# A nanobody against a clostridial PPC domain

The nanobody in this study covers a mixed surface on a PPC domain-containing protein from Clostridia. On one side lies a helix rich in glutamate, in the middle are loops with small residues and exposed backbone, and on the other side are strands bearing both aliphatic and charged side chains. Structures and outcomes alike are computed, so a prediction rather than an assay settles every comparison.

Target sequence, possibly one domain of the protein: MLKEYEVKNVYMGRLPYGADLIEELTEIVKEKKIKAGKVTVIGAVKQGVISFYDQEEQEYYDEIFDEKLEIANCTGNISLKDAKPMIHAHISFGNEKGEMFGGHLSSGTIIFAGEYIIEEFAGEPFKRGLDKVTGLTLWE

Starting nanobody: QVQLVESGGALVQPGGSLRLSCAASGFTVSERYVRWYRQAPGKEREWVAGMVSKRGTASYEDSVKGRFTISRDDARNTVYLQMNSLKPEDTAVYYCNVKVEGEYWGQGTQVTVSS

Backbone model:
């Protein structure tokens, strides 16, 4: 399935020190009533959390990094789940030695300094539902 | 309506301990990132600690890490800040904070660390 969009508003801003990255972005999206769009973030974090989906067990595992890291890249999309805005994003971290690791962005990544861009799309948003083959909530 | 009510602030001696409470209504504390901030006289409000939703993982400002512990009681819809090894520089009004389609603050509770 393919949907065509036009870009509506574009928002740029700074994330608060000590904020939870995904929850803060979600609050911005809800406040602006954005139902479709793209999110990008760069910056640095006080601690990082990534999730990895085990395709056989159909479960997420978390990895917690209680260390200061760079956000080399964070990219995601905005759509609806149960009629509410949801951000699906992945994040890549870099440590002080330049080693890179990343995964699915979930709660627990805490901002030291963060800068975001949110592109709002005009058009019918995708809606997520349970996909029985993968166990993931995918666009229907 | 979202409300946050802090309590437990007091005068204590250096090296002492206090536990602050943030009683919440209008949202569920386990579903939101609830934070503690503090503001000393003449200074900007600064982030102190956060209680991550779902996971219950805590995060801390470097100056309080190892001395302060944030925790959550879901049955009472309350977040706590246990403060140990208190120093004069911890003297401030302590606020809890949440974002639920808007930013909300409590009225604050005064902590004074003095001999």
């Amino acid at each position: 399935m393919l949907k065509e969009y036009e870009v509506k508003n574009v928002y740029m801003g700074r994330l608060p020190y000590g904020a939870d990255l995904i929850e803060e972005l979600t609050e911005i999206v809800k406040e602006k009533k954005i139902k479709a769009g793209k999110v990008t973030v760069i910056g640095a974090v006080k601690q990082g959390v990534i999730s990895f989906y085990d395709q056989e067990e159909q479960e997420y595992y978390d990895e917690i990094f209680d260390e200061k890291l760079e956000i080399a890249n964070c990219t995601g999309n905005i759509s609806l789940k149960d009629a509410k805005p949801m951000i699906h994003a992945h994040i890549s971290f870099g440590n002080e030695k330049g080693e890179m690791f990343g995964g699915h962005l979930s709660s627990g990544t805490i901002i030291f300094a963060g800068e975001y861009i949110i592109e709002e799309f005009a058009g019918e948003p995708f809606k997520r539902g349970l996909d029985k083959v993968t166990g993931l909530t995918l666009w229907e | 309506q979202v409300q946050l009510v802090e309590s437990g602030g007091a005068l204590v001696q250096p090296g002492g301990s206090l536990r602050l409470s943030c009683a919440a209504s209008g949202f569920t504390v386990s579903e939101r990132y609830v934070r503690w901030y503090r503001q000393a006289p003449g200074k900007e409000r600064e982030w102190v600690a956060g209680m991550v939703s779902k996971r219950g993982t805590a995060s801390y400002e470097d100056s309080v890490k190892g001395r302060f512990t944030i925790s959550r009681d879901d049955a009472r819809n309350t977040v706590y800040l246990q403060m140990n090894s208190l120093k004069p520089e911890d003297t401030a009004v302590y606020y809890c904070n949440v974002k639920v389609e808007g930013e909300y603050w409590g009225q604050g509770t005064q902590v004074t660390v003095s001999s």

Residues are numbered sequentially along each chain, not by an antibody convention. Each round mutates the baseline, meaning the best design so far, and is compared with it.

## 1. E101L

Binder Glu101, in CDR3, hydrogen-bonds through its backbone to Glu27 on the target helix. With leucine here, computed binding goes down sharply, and the complex has no reliable predicted arrangement. Leucine could offer the same backbone bond, so that contact does not explain the loss.

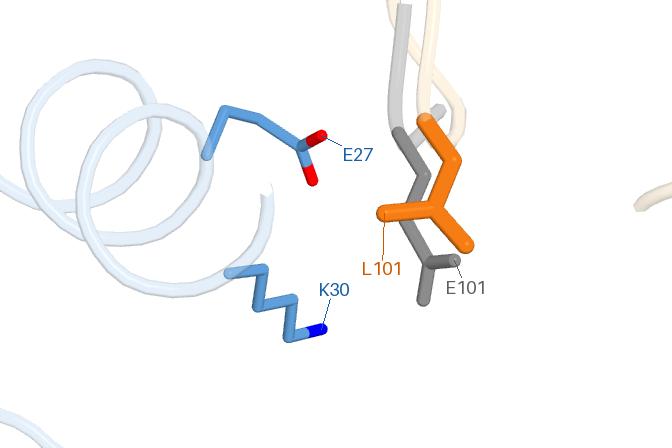
E101L beside target Glu27 and Lys30, with the old side chain in gray, the new one in orange and target residues in blue. These views use one predicted model apiece and draw its polar contacts as dashes; the text counts only contacts that most of the models share.

## 2. R55F/S59Q

In CDR2, Arg55 forms a salt bridge with target Asp62, and Ser59 rests against target Ile110. The double mutant scores far below the baseline. Its placement is uncertain. Phenylalanine cannot pair with a carboxylate, and glutamine may be too long beside Ile110, but the two effects cannot be separated.

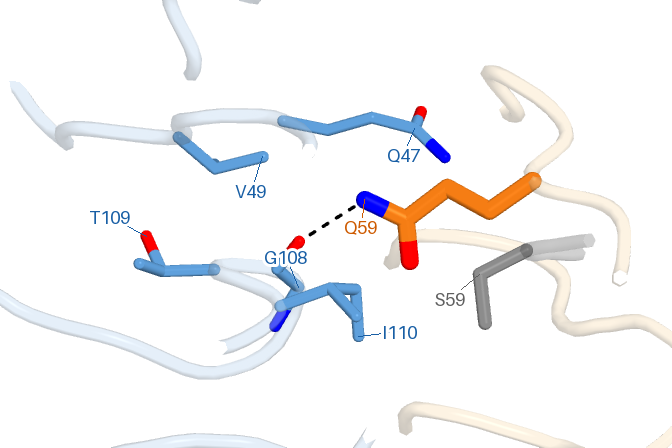
S59Q with target Gln47, Val49 and Ile110.

## 3. Y33E/V100L

Tyr33 of CDR1 lies against target Gly18, Ala19, Asp20 and Ile110. Its side chain hydrogen-bonds to the Gly18 backbone, and its own backbone to target Glu23. Val100 of CDR3 only grazes target Glu27.

The modelled interaction gets much weaker, leaving no trustworthy pose. Replacing the ring with a negative charge near Asp20 and Glu23 is a plausible cause, though Leu100 may contribute.

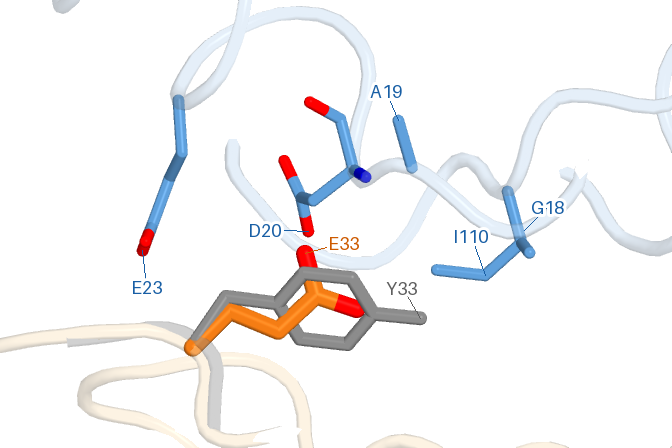
Y33E, laid onto the earlier design's pose, with target Gly18, Asp20, Glu23 and Ile110.

## 4. G102E

Gly102 in CDR3 makes only marginal contact with target Glu27. The glutamate variant scores far below the baseline and cannot be placed with confidence. So slight a contact explains little, but the loop may need a backbone shape that glycine adopts more easily than other residues.

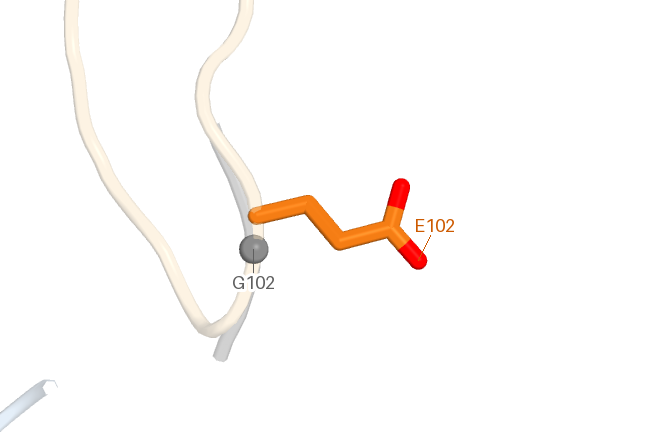
G102E, with no target residue close enough to be drawn.

## 5. S53K/A58S

Both positions are in CDR2, where Ser53 hydrogen-bonds to target Glu23 and Ala58 brushes target Gln47. Computed binding drops steeply, and no dependable pose emerges. Lysine complements glutamate in charge, yet may not fit where a short hydroxyl side chain already reaches. The share due to Ser58 is unknown.

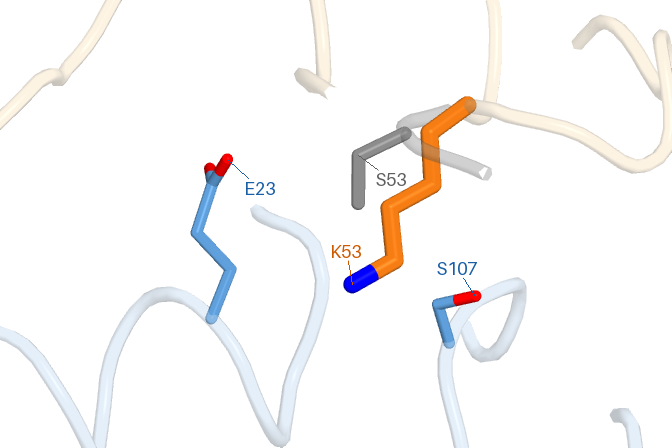
S53K with target Glu23 and Ser107.

## 6. S59R/G102S

This round changes Ser59, which sits against target Ile110, and Gly102, at the fringe of target Glu27. The modelled interaction becomes far weaker, with the binder's position unresolved. Either crowding by arginine or the loss of glycine's flexibility could account for this.

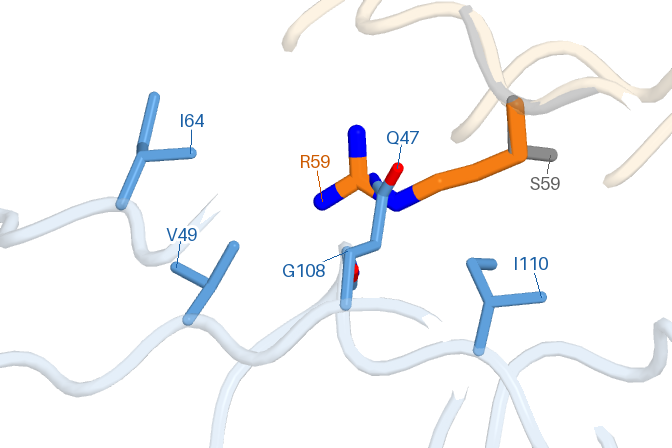
S59R, laid onto the earlier design's pose, with target Gln47, Val49, Ile64 and Ile110.

## 7. S59N

Here binder Ser59, the neighbor of target Ile110, is mutated alone. The variant scores far below the baseline and again lacks a credible pose. Even a modestly larger polar group is enough to do this, which suggests a tight space and fits the glutamine and arginine results.

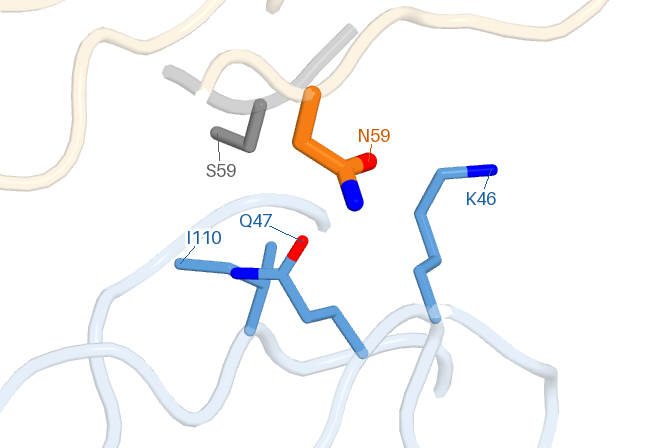
S59N with target Lys46, Gln47 and Ile110.

## 8. Y33F/R55K

Binder Tyr33 hydrogen-bonds to the target's Gly18 backbone while covering the adjoining loop, and binder Arg55 pairs with target Asp62. Computed binding goes down by a wide margin, and the predicted arrangement is unreliable. Lysine preserves the charge, whereas phenylalanine lacks the hydroxyl needed for the Gly18 bond. That makes Y33F the likelier cause, although it is not tested alone.

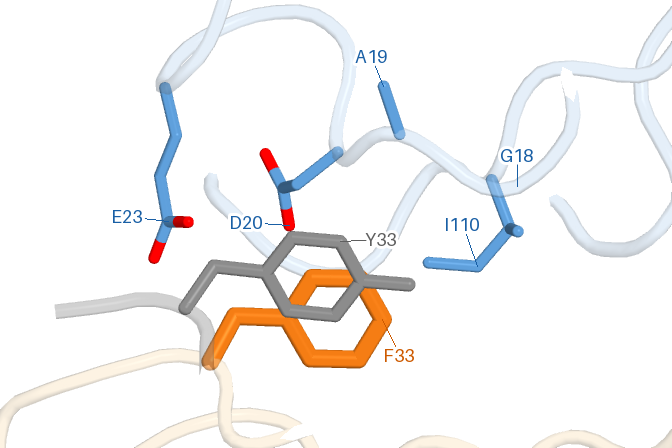
Y33F with target Gly18, Ala19, Asp20 and Ile110.

## 9. R35Y/S53N

Arg35 of CDR1 forms a salt bridge with target Glu24, and Ser53 of CDR2 hydrogen-bonds to the adjacent Glu23. The result scores far below the baseline, without a settled position on the target. Two links to the acidic helix change at once, so the lost charge, the bulkier asparagine or both may be responsible.

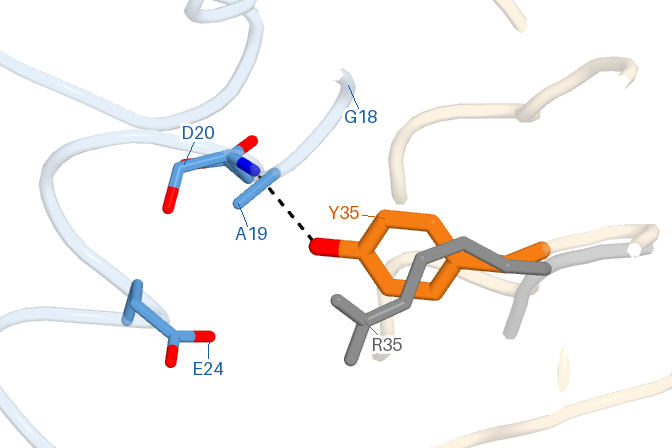
R35Y with target Asp20 and Glu24.

## 10. Y33R/S59P

Binder Tyr33 and Ser59 both touch target Ile110, with the tyrosine also spanning Gly18 to Asp20. The modelled interaction weakens greatly, and no convincing pose remains. Arginine probably cannot reproduce the ring's fit, and proline constrains the backbone, so either could be at fault. The starting design is still the baseline.

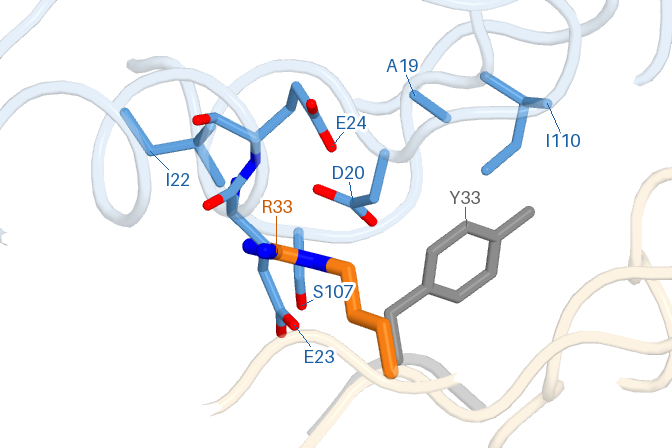
Y33R, laid onto the earlier design's pose, with target Asp20, Glu23 and Ile110.

## 11. K99R

Lys99 in CDR3 lies along target Glu24 and Glu27 and forms a salt bridge with Glu24. With arginine, computed binding goes up substantially.

Arg99 keeps those contacts and adds a salt bridge to target Glu31, while the backbone of binder Gly102 gains a hydrogen bond to the same residue. The longer side chain and broad guanidinium group apparently link glutamates two helical turns apart, where lysine pairs with only one. K99R joins the baseline.

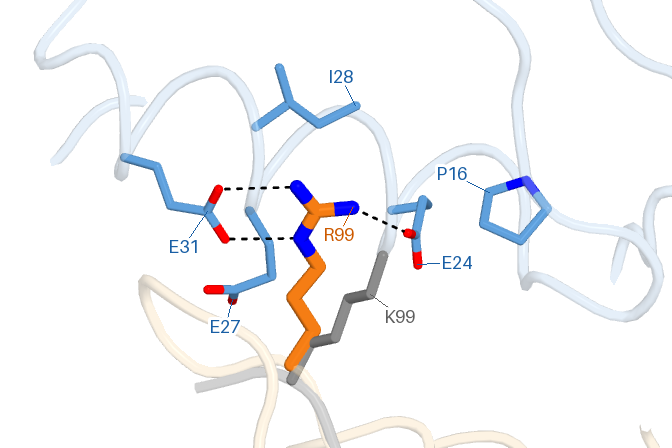
K99R with target Glu24, Glu27 and Glu31.

## 12. R32A/Y33A

In CDR1, Arg32 forms a salt bridge with target Glu27 but also sits near the like charge of target Lys30. Tyr33 covers the Gly18 loop and Ile110. The double mutant scores below the baseline and is set aside.

Ala32 merely skims Glu23, and Ala33 retains only the backbone bond to it. Binder Val52 shifts its packing from target Gly108 to Asp20, binder Ser53 gains a backbone bond to Glu23, and binder Glu61 pairs with target Lys46. These gains seemingly fail to repay the loss of two large side chains. A pose does survive, so on this baseline the tyrosine is not essential for docking.

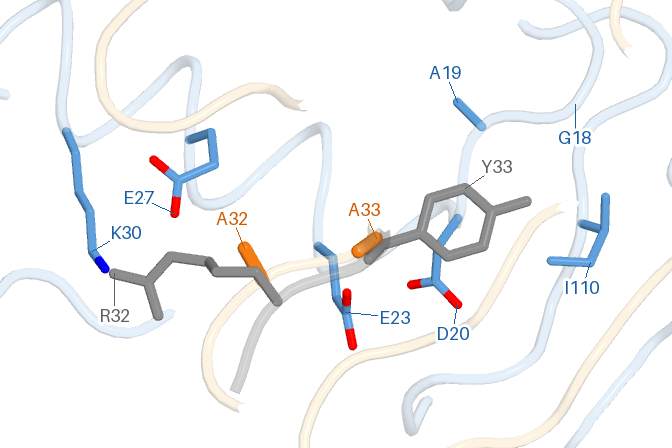
R32A/Y33A with target Gly18, Asp20, Glu23, Glu27 and Ile110.

## 13. R32Y/V52S

Binder Arg32 lies between attraction to target Glu27 and repulsion from Lys30, while Val52 of CDR2 rests on target Ser107 and Gly108. The modelled interaction gets stronger, and both mutations are carried forward.

Tyr32 packs against Glu27, giving up the salt bridge but also the like-charge encounter. Ser52 stays against Ser107 and hydrogen-bonds to target Asp20 and the Gly108 backbone, which suggests that this polar spot suits a hydroxyl better than valine's methyl groups. Nearby, binder Thr57 settles on Gly108, and the backbones of Ser53 and Ala58 bond to target Glu23 and Gln47, respectively. The credit belongs to the pair.

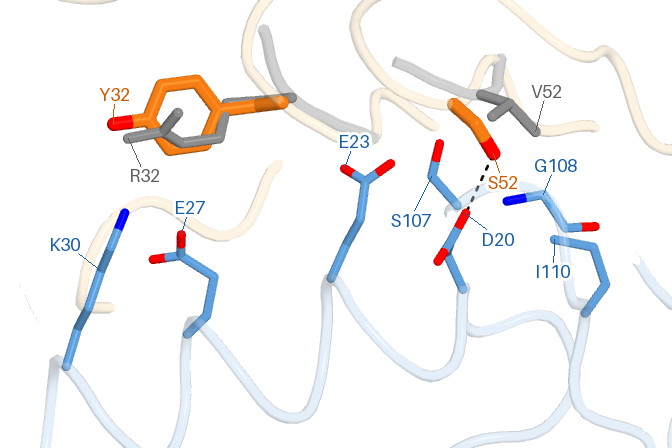
R32Y/V52S with target Asp20, Glu27, Lys30, Ser107 and Gly108.

## 14. Y33R/G102L

Binder Tyr33 still bonds to target Gly18 and Glu23 and now packs on Ala19, Asp20, Glu23 and Ile110. The Gly102 backbone bonds to target Glu31. This variant scores far below the baseline, with no secure placement. The result agrees with earlier substitutions at both positions but cannot apportion the loss between them.

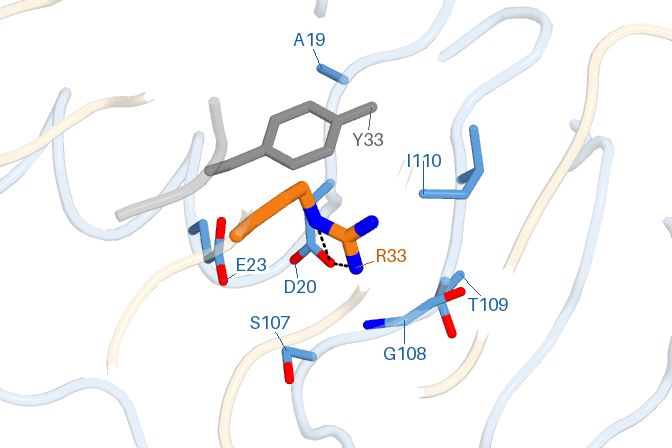
Y33R with target Ala19, Asp20, Glu23 and Ile110.

## 15. R55K/T57I

In CDR2, Arg55 both packs against and forms a salt bridge with target Asp62, and Thr57 touches target Gly108. Computed binding goes up, and the pair enters the baseline.

Lys55 preserves both interactions with Asp62. Ile57 keeps Gly108 and also reaches Val49 and Ile64 on the target's strands. This added hydrophobic packing is the likely source of the gain, though neither mutation is isolated. Lysine's acceptability here also supports suspecting Y33F in round 8, albeit on a different baseline.

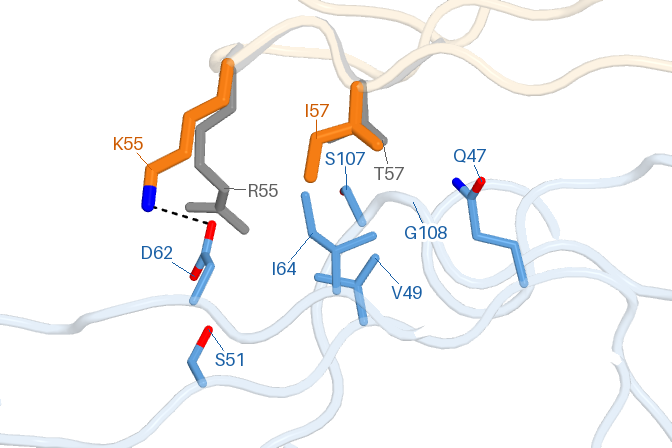
R55K/T57I with target Val49, Asp62, Ile64 and Gly108.

## The resulting design

The best design overall carries R32Y/V52S/R55K/T57I/K99R. It scores far above the starting nanobody, and its interface is predicted with confidence.

Final sequence: QVQLVESGGALVQPGGSLRLSCAASGFTVSEYYVRWYRQAPGKEREWVAGMSSKKGIASYEDSVKGRFTISRDDARNTVYLQMNSLKPEDTAVYYCNVRVEGEYWGQGTQVTVSS

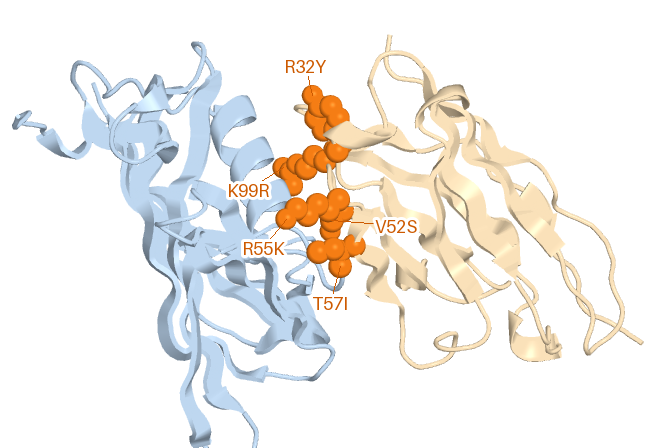
The whole final complex, with the target in pale blue, the binder in pale orange and side chains that differ from the start as orange spheres.

## What this target wants from a binder

Along the acidic helix, the predictions favor arginine at binder position 99, bridging target Glu24 and Glu31, the best-isolated gain. They also favor keeping Arg35 opposite Glu24 and Ser53 opposite Glu23, while a neutral tyrosine serves at position 32, near target Lys30.

Over the central loops, the preferred binder residues are Tyr33, for its ring and hydroxyl, and small serines at 52 and 59. Toward the strands, the predictions favor a positive charge at 55 for target Asp62 and isoleucine at 57 for Val49 and Ile64.

The framework also contributes in the model, although it is never mutated. Binder Trp47 packs on target Tyr17, Gly18, Lys46 and Ile110, and Glu61 bonds to Tyr17. Binder Asp62 pairs with target Lys46 and Lys68, and binder Lys65 with target Asp66.

The predictions weigh against enlarging Ser59, replacing Gly102 or putting leucine in place of Glu101. Replacing Tyr33, Arg35 or Ser53 also looks unfavorable, though that evidence comes only from double mutants. Even on this acidic surface, positive charge appears to help only where it fits and reaches a partner.